Substitutions in a minibinder against a TetR family transcriptional regulator from Bacillota

Target sequence: MACRSFYLQNSIPGEEFLVRRASMKRNEKPMKERILEEALQLFSQNGYTGTSMNDIAAKLGVTKAALYKHYKSKQEILDSIVEKASEYGLPEEQQGEDFLSERQVSYDDIKTYTKEQFSYWTSEEFPSCFRRVLTLEQYRDPRMANLYQRYLAKGPVSYMEPIFEQLTKDSQKARQLVLDFYGPIFLLYSIYDGAEEKESVVDILDRHVDSFSQIFQQKATAVK

Starting sequence of the 64-residue binder: LFDMMNRMEQFLFRQLKMAVEKYAEDPNDPEVQARIKRVMPFMKRWFKENGFSDQDLYDMLDED

This is the structural model for those sequences.
């Protein structure tokens, strides 16, 4: 590919690597993955209980027998959806040890992480549908309630609390600040789902996250 | 190497890997470009701080 000034005007980190990788041939999606994606779409629209294996097969244009060749139940499809979501989201496995991490996390790191988390749960088709399924079903199914709490409510708060504690040196203040940080963010998921202009919601998120940096900057500049 | 990362770092690496894959599909997608601009510098810094090179990062992003 010839170098173009447009492609370089806003310099993309790792562009040589990205261009080289982009020349690689893409693989076709396996049927198992196609089933997961279509099932998740139906779950997000009609609910988990409102979707049958027949509905999924019909959406894909395959027989029910073909569907059962890959998944023996709606439950198995959901389990695979959860496993795939874990691959793209927060891993569950490092409970407690993340709280004991000695690596310093800057507020700039938190900003990058938070913006990517919001983008992940709103603009990516698979995780955004997964979030909507959890939101839709949380009051009907204890398993969905548990997953909602883990990925979208108590889990993020619990993960961030020790990080804010490191930044503030005050565990009581950190607890309240994490709630003040995440409260608007959790509301913005709902606002995003109803918004005609989705970019305006992202702008609100950006301003919220940026305003919290002023709290830490004010503390740093007030050193006397 | 992935096991050296905390949960935040692992998530960001996965997001970067997904964005790199999507870049191959549509290099001009502004959302994909924005994600790379946001996350690649974080991962390059992480690799450098831990004694690794940009090439080590790119090799890891290429892994299946």
């Amino acid at each position: 590919m010839a170098c173009r000034s447009f492609y370089l005007q806003n310099s993309i980190p790792g562009e040589e690597f990205l261009v080289r990788r982009a020349s690689m041939k893409r693989n076709e999606k396996p049927m198992k993955e196609r089933i997961l994606e279509e099932a998740l779409q139906l779950f997000s629209q009609n609910g988990y209980t409102g979707t049958s294996m027949n509905d999924i097969a019909a959406k894909l244009g395959v027989t029910k027998a073909a569907l059962y060749k890959h998944y023996k139940s709606k439950q198995e499809i959901l389990d695979s959806i959860v496993e795939k979501a874990s691959e793209y989201g927060l891993p569950e496995e490092q409970q407690g040890e993340d709280f004991l991490s000695e690596r310093q996390v800057s507020y700039d790191d938190i900003k990058t992480y938070t913006k990517e988390q919001f983008s992940y749960w709103t603009s990516e088709e698979f995780p955004s549908c997964f979030r909507r399924v959890l939101t839709l079903e949380q009051y009907r199914d204890p398993r969905m309630a548990n997953l909602y709490q883990r990925y979208l409510a108590k889990g993020p708060v619990s993960y961030m609390e020790p990080i804010f504690e490191q930044l503030t040196k005050d565990s009581q203040k950190a607890r309240q600040l994490v709630l003040d940080f995440y409260g608007p963010i959790f509301l913005l998921y709902s606002i995003y789902d109803g918004a005609e202009e989705k970019e305006s919601v992202v702008d609100i998120l950006d301003r919220h996250v940026d305003s919290f940096s002023q709290i830490f900057q004010q503390k740093a500049t007030a050193v006397k | 190497l992935f096991d050296m990362m905390n949960r935040m770092e692992q998530f960001l690496f996965r997001q970067l890997k997904m964005a790199v894959e999507k870049y191959a599909e549509d290099p001009n997608d502004p959302e994909v470009q924005a994600r790379i601009k946001r996350v690649m510098p974080f991962m390059k810094r992480w690799f450098k701080e831990n004694g690794f090179s940009d090439q080590d990062l790119y090799d890891m992003l290429d892994e299946d």

The site on the TetR family regulator centered on a helical stretch from D109 to Y120, flanked by Y88, Y159 and loop residues such as D98, R103 and E124. The binder's first helix laid M8, F11 and L12 around target Y113, while its second helix offered R35, R38 and R45 to nearby acidic side chains. All structures and binding outcomes were computational predictions, and none was measured experimentally. Every substitution was in the binder, and each step was made on the best design so far and compared with it by a computed score.

Step 1 combined R to S at position 7, M to L at position 18, K to R at position 37 and D to E at position 62. R7 had lain against target L90, P91 and Y159 and formed a salt bridge with D98, M18 had touched target Y88, and the other two had no stable partners. The variant was about level by the score and was not kept. S7 hydrogen-bonded to target D98, R37 reached the backbone of target S11, and E62 met target F17 and R20, while L18 only grazed target Y88. Gains and losses may have balanced.

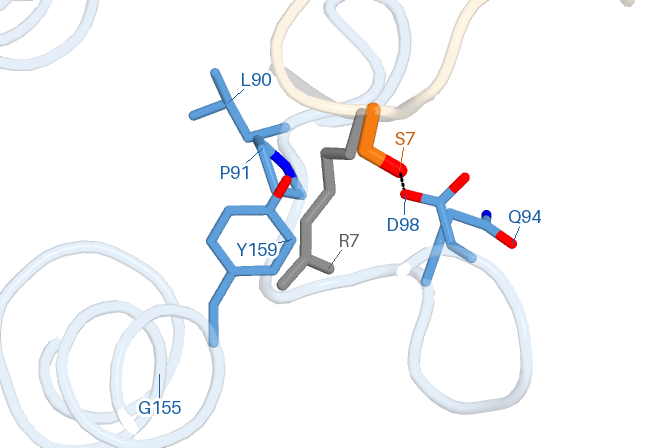
R to S at position 7 near target P91, D98 and Y159, with the old side chain in gray, the new one in orange and target residues in blue. Dashes in these pictures mark polar contacts in a single prediction; a bond that most other predictions lack is treated as absent in the text.

Step 2 changed R to K at position 7, again replacing the arginine that paired with target D98. Predicted binding hardly moved, and the starting design was retained. Of the arginine's partners, K7 kept only target Y159, which suggested that the salt bridge to the target loop contributed little.

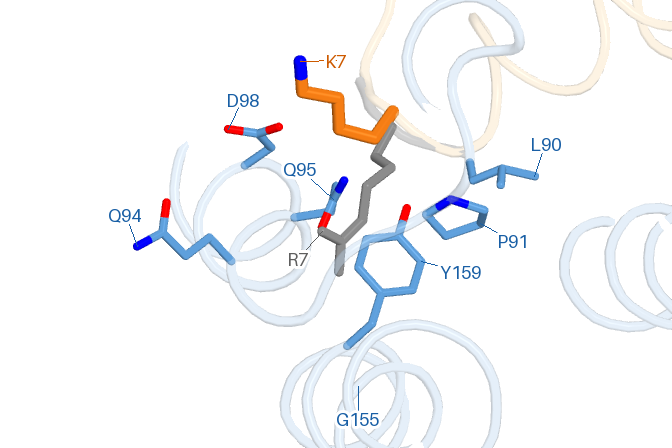
R to K at position 7, with target L90, P91, D98 and Y159.

Step 3 introduced R to Y at position 38 in the second helix, where the arginine had rested on target K115 and paired with E116. This variant was expected to be a weaker binder and was set aside. It could not be placed reliably on the target, so its contacts were unknown. A rigid, neutral ring may have been a poor substitute for a flexible cation beside these charged residues.

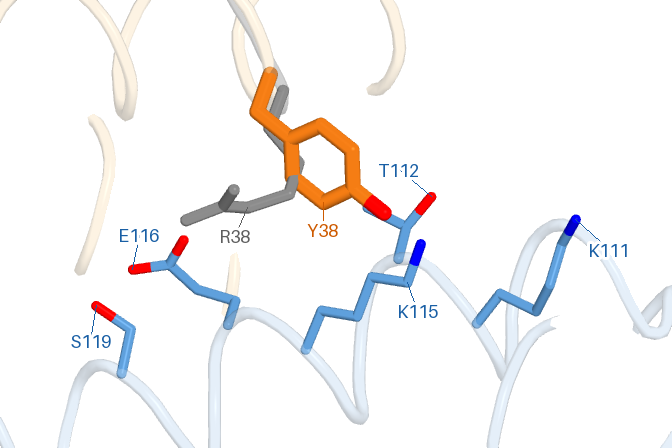
R to Y at position 38, with target K115, E116 and S119.

Step 4 made four substitutions in the first helix: M to I at position 8, E to D at position 9, F to Y at position 11 and L to I at position 12. M8 had contacted target V105, Y113 and Y159, and E9 had paired with target R103. F11 had sat among target Y88, Y113, E116, Q117 and Y120, and L12 against target T112, Y113 and E116. The result was inferior by the score and was dropped. No dependable bound arrangement emerged. Although each change was conservative, together they may have spoiled a close fit, and none could be singled out.

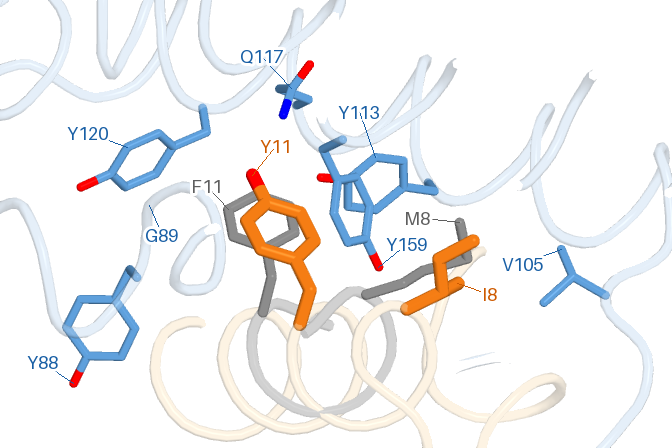
F to Y at position 11 and M to I at position 8, with target Y88, V105, Y113, Y120 and Y159.

Step 5 joined Q to L at position 10, F to K at position 11, L to F at position 12 and R to H at position 38. Q10 had no lasting contact, whereas F11 and L12 had lain against target Y113 and R38 had paired with target E116. A much weaker binder was predicted, and the variant was discarded. Its position on the target was uncertain. A charge in an aromatic pocket and extra bulk beside it were plausible causes, but the four effects could not be separated.

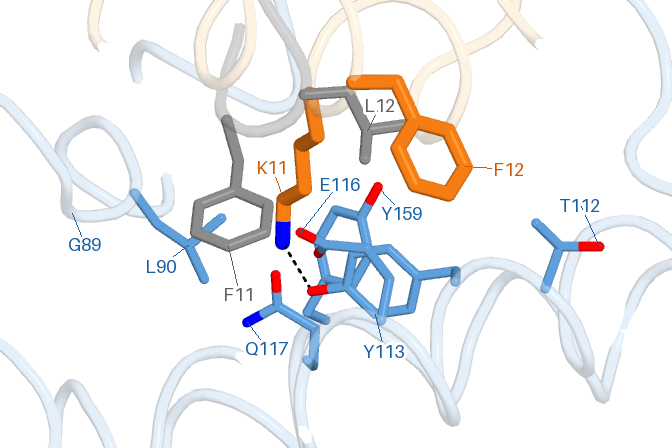
F to K at position 11 and L to F at position 12, with target T112, Y113, E116 and Q117.

Step 6 changed only F to D at position 11, removing the ring that lay among target Y88, Y113 and Y120. By the score this design was inferior, and F11 stayed. The model gave no trustworthy placement. Aspartate probably left the pocket underfilled while bringing a negative charge close to target E116.

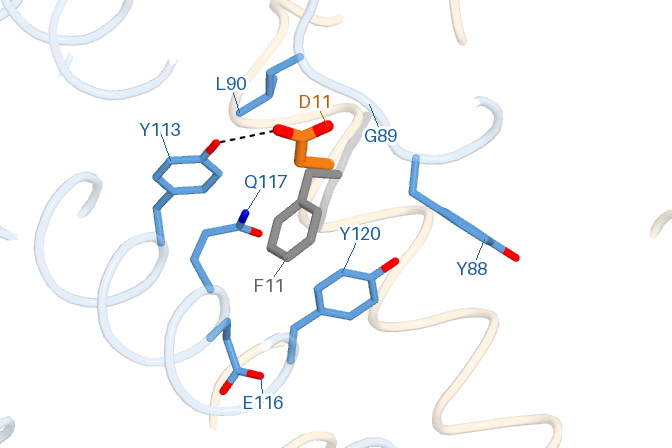
F to D at position 11, with target Y88, Y113, E116 and Y120.

Step 7 substituted E to Y at position 31, a second-helix residue that had only brushed target S119 and S123. Expected binding was essentially unchanged, and the substitution was not adopted. Y31 made marginal contact with target E199, and binder R35 lost its hydrogen bond to target S119. The position appeared too peripheral for a ring to add much.

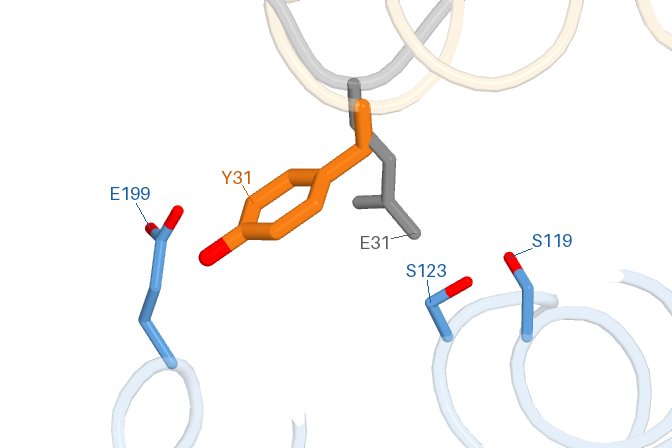
E to Y at position 31, with target S119, S123 and E199.

Step 8 comprised R to P at position 7, Q to A at position 15, R to T at position 38 and F to G at position 52. The arginines had paired with target D98 and E116, respectively. Q15 had lightly touched target Y88, E116 and Y120, and F52, in a loop, had no regular partner. The variant was neither superior nor inferior by the score and was not carried forward. P7 still lay against target P91 and Y159, while A15 and T38 scarcely reached the target. Elsewhere, binder K37, N50 and D62 gained contacts with target P13, R103 and F17, respectively. The salt bridge at position 38 thus seemed dispensable in this combination, perhaps because the new contacts compensated.

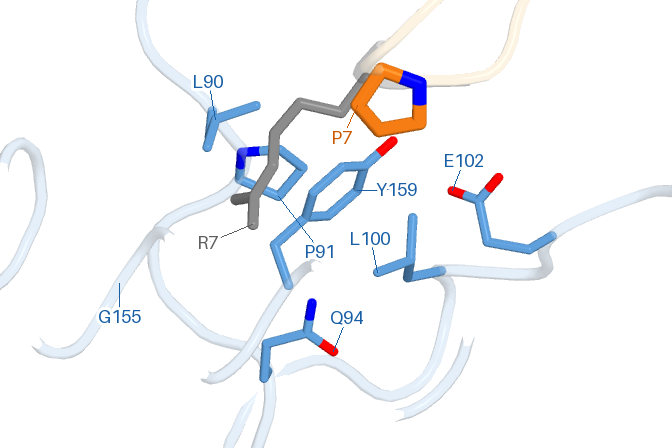
R to P at position 7, with target L90, P91 and Y159.

Step 9 made L to I at position 61 in the third helix, where the leucine had no consistent target contact. Binding was predicted to be much the same, so the starting design stood. I61 and binder D62 both settled against target F17, but binder F11 and R14 lost packing with target Y88 and E87, respectively, possibly an even trade.

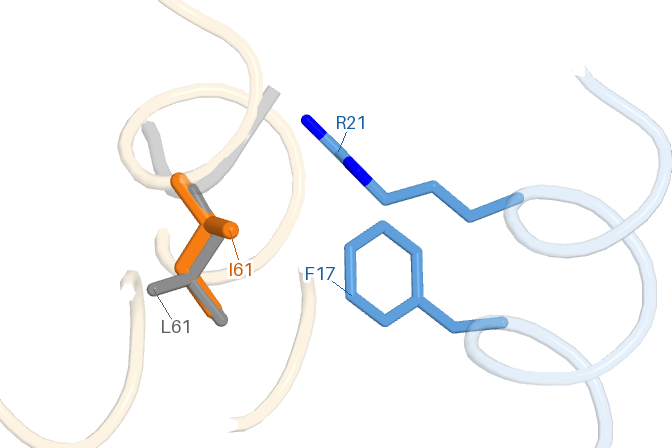
L to I at position 61, with target F17 and R21.

Step 10 combined R to K at position 7, A to K at position 34, R to K at position 45 and W to Y at position 46. R7 and R45 had formed salt bridges with target D98 and D109, respectively, W46 had grazed target R103, and A34 had no stable partner. This design was superior by the score and became the best design so far, with all four substitutions carried forward. K7 touched target Y159, K45 preserved the bridge to target D109, Y46 brushed target L100, and K34 made no persistent contact. These contacts did not explain the gain. Because lysine at position 7 had been neutral alone, the benefit presumably involved the other substitutions or their combination.

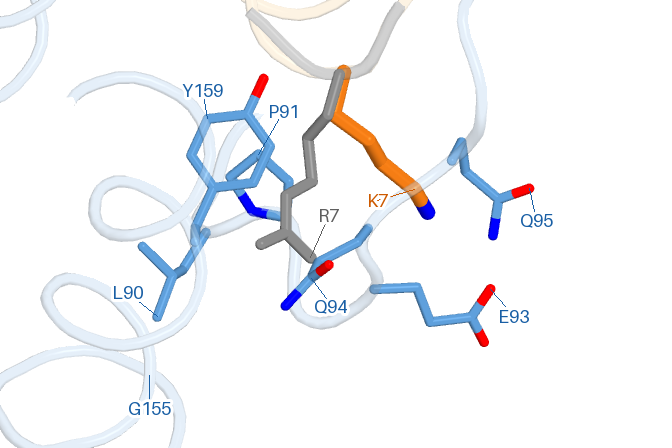
R to K at position 7, with target L90, P91 and Y159.

Step 11 changed M to I at position 5, a loop residue in slight contact with target L100. The variant was expected to bind more weakly, and methionine was retained. I5 lay against target G96 and F99, while binder M8 lost its packing with target Y159. The branched side chain may have shifted the start of the first helix, and its added contacts brought no net benefit.

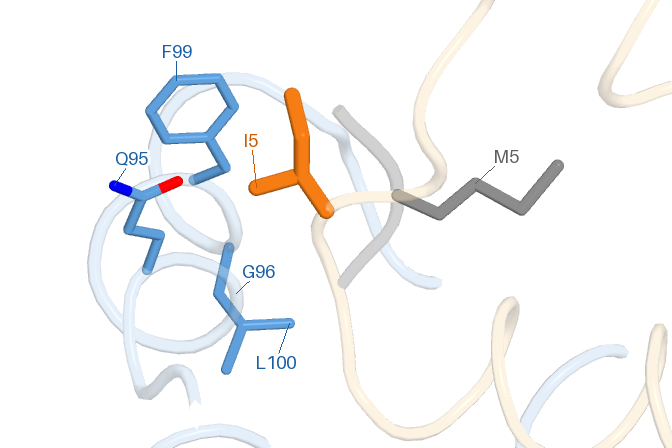
M to I at position 5, with target G96, F99 and L100.

Step 12 brought together M to F at position 5, R to T at position 38, K to M at position 44 and D to E at position 62. In the best design so far, M5 had grazed target L100, R38 had engaged target K115 and E116, K44 had skimmed target P13 and G14, and D62 had paired with target R21. The outcome was far inferior by the score, and nothing was kept. F5 found no steady partner, T38 lost the salt bridge, and binder K45 lost its own with target D109. M44 did rest on target P13, E62 met target F17 and R20, and binder E25 paired with target R26. Since T38 and E62 had each appeared in neutral variants, the cause may have lain in the other changes or in losing the bridges to target D109 and E116 together.

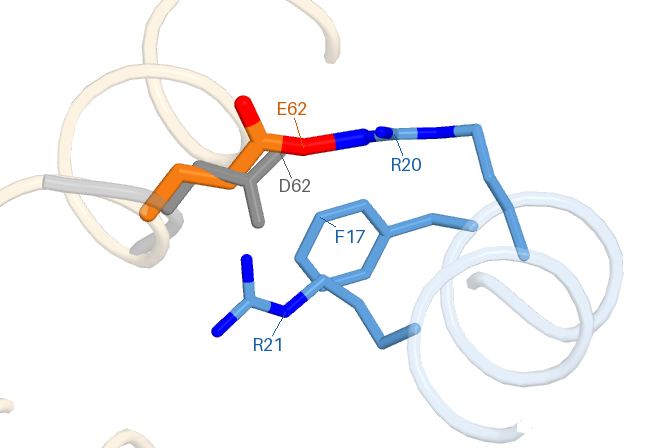
D to E at position 62, with target F17, R20 and R21.

Step 13 substituted A to L at position 19 in the first helix, where the alanine had made no sustained target contact. The design was expected to be a much stronger binder and became the best design so far. L19 itself made only glancing contact with target E116. Around it, however, binder M18 gained packing with target E124, binder R35 traded packing on target E116 for S119, and binder R38 hydrogen-bonded to the backbone of target K115. The effect was probably indirect, with leucine perhaps filling space between the binder's helices and positioning their interface residues.

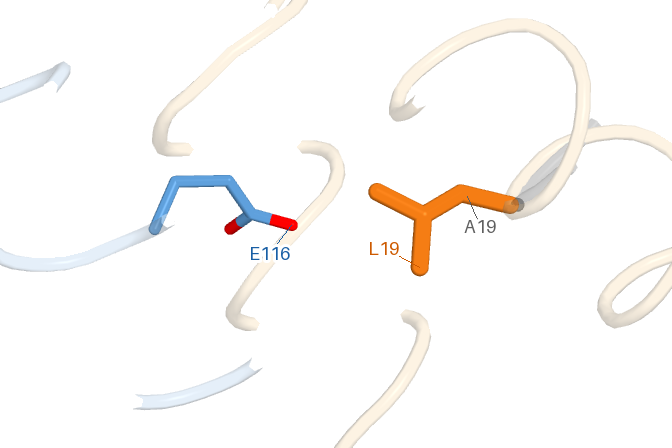
A to L at position 19, with target E116.

Step 14 made Q to R at position 15. By then the glutamine hydrogen-bonded to target E116 and E124 and lay against Y120. The two designs were comparable by the score, and Q15 remained. R15 kept the contact with target Y120, formed a salt bridge with E124 and reached the backbone of Y88, while binder R38 lost its bond to the backbone of target K115. One polar network apparently replaced another of similar value.

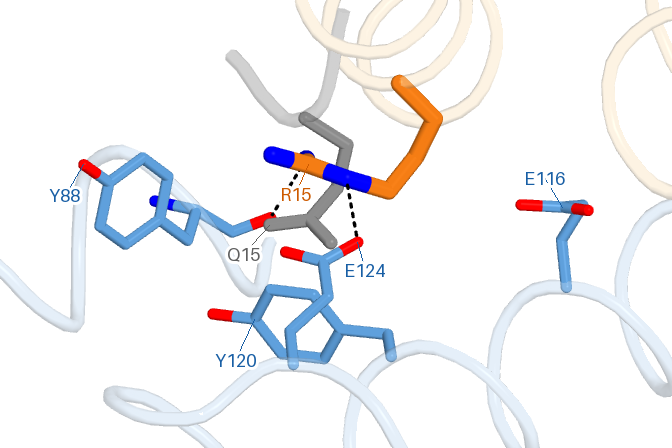
Q to R at position 15, with target Y88, E116, Y120 and E124.

Step 15 applied R to Y at position 38, where the arginine now had a salt bridge with target E116 and hydrogen bonds to target S119 and the K115 backbone. As in step 3, a weaker binder was predicted, and arginine was kept. Y38 retained only packing against target K115, and gains elsewhere, including binder M8 against target Y159, did not compensate. The ring likely added bulk without replacing the polar interactions.

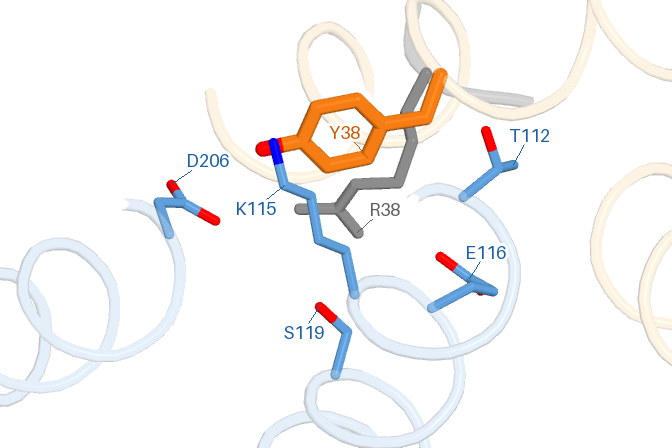
R to Y at position 38, with target T112, K115, E116 and S119.

The best design overall came from step 13 and was far superior to the start by the score. It carried R to K at position 7, A to L at position 19, A to K at position 34, R to K at position 45 and W to Y at position 46. Its sequence was: LFDMMNKMEQFLFRQLKMLVEKYAEDPNDPEVQKRIKRVMPFMKKYFKENGFSDQDLYDMLDED

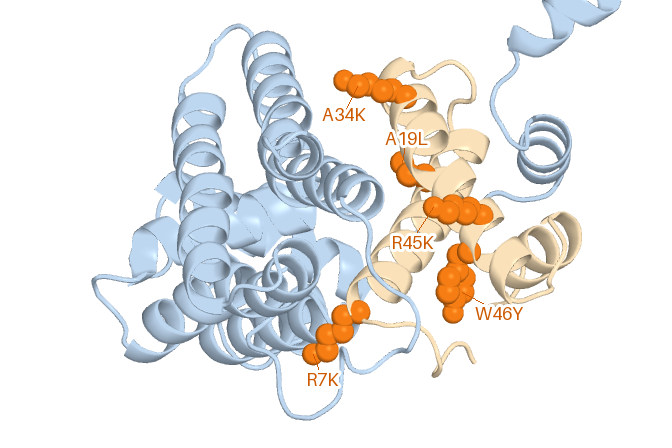
The whole final complex, with the target in pale blue, the binder in pale orange and side chains that differ from the start as orange spheres.

The final interface was modeled with confidence. Beyond the central site, binder K34 paired with target E199. Binder V20, I36, Y58 and L61 covered a nonpolar patch at target I12, F17 and L18, and binder D62 paired with target R20 and R21.

Overall, the predictions favored a binder with a closely fitted hydrophobic center of M8, F11 and L12 against target Y113 and its neighbors, the clearest evidence being for phenylalanine at position 11. Around this center, the favored design matched the target's charges: binder R35, R38 and a hydrogen-bond donor at position 15 faced target E116 and E124, and binder E9 and E49 faced target R103. Leucine at position 19 gave a large predicted gain despite little direct contact, whereas positions 7, 31 and 61 tolerated the single substitutions tried. The predictions disfavored aspartate, and possibly any charge, at position 11, as well as tyrosine at position 38, isoleucine at position 5 and reshaping several central side chains at once.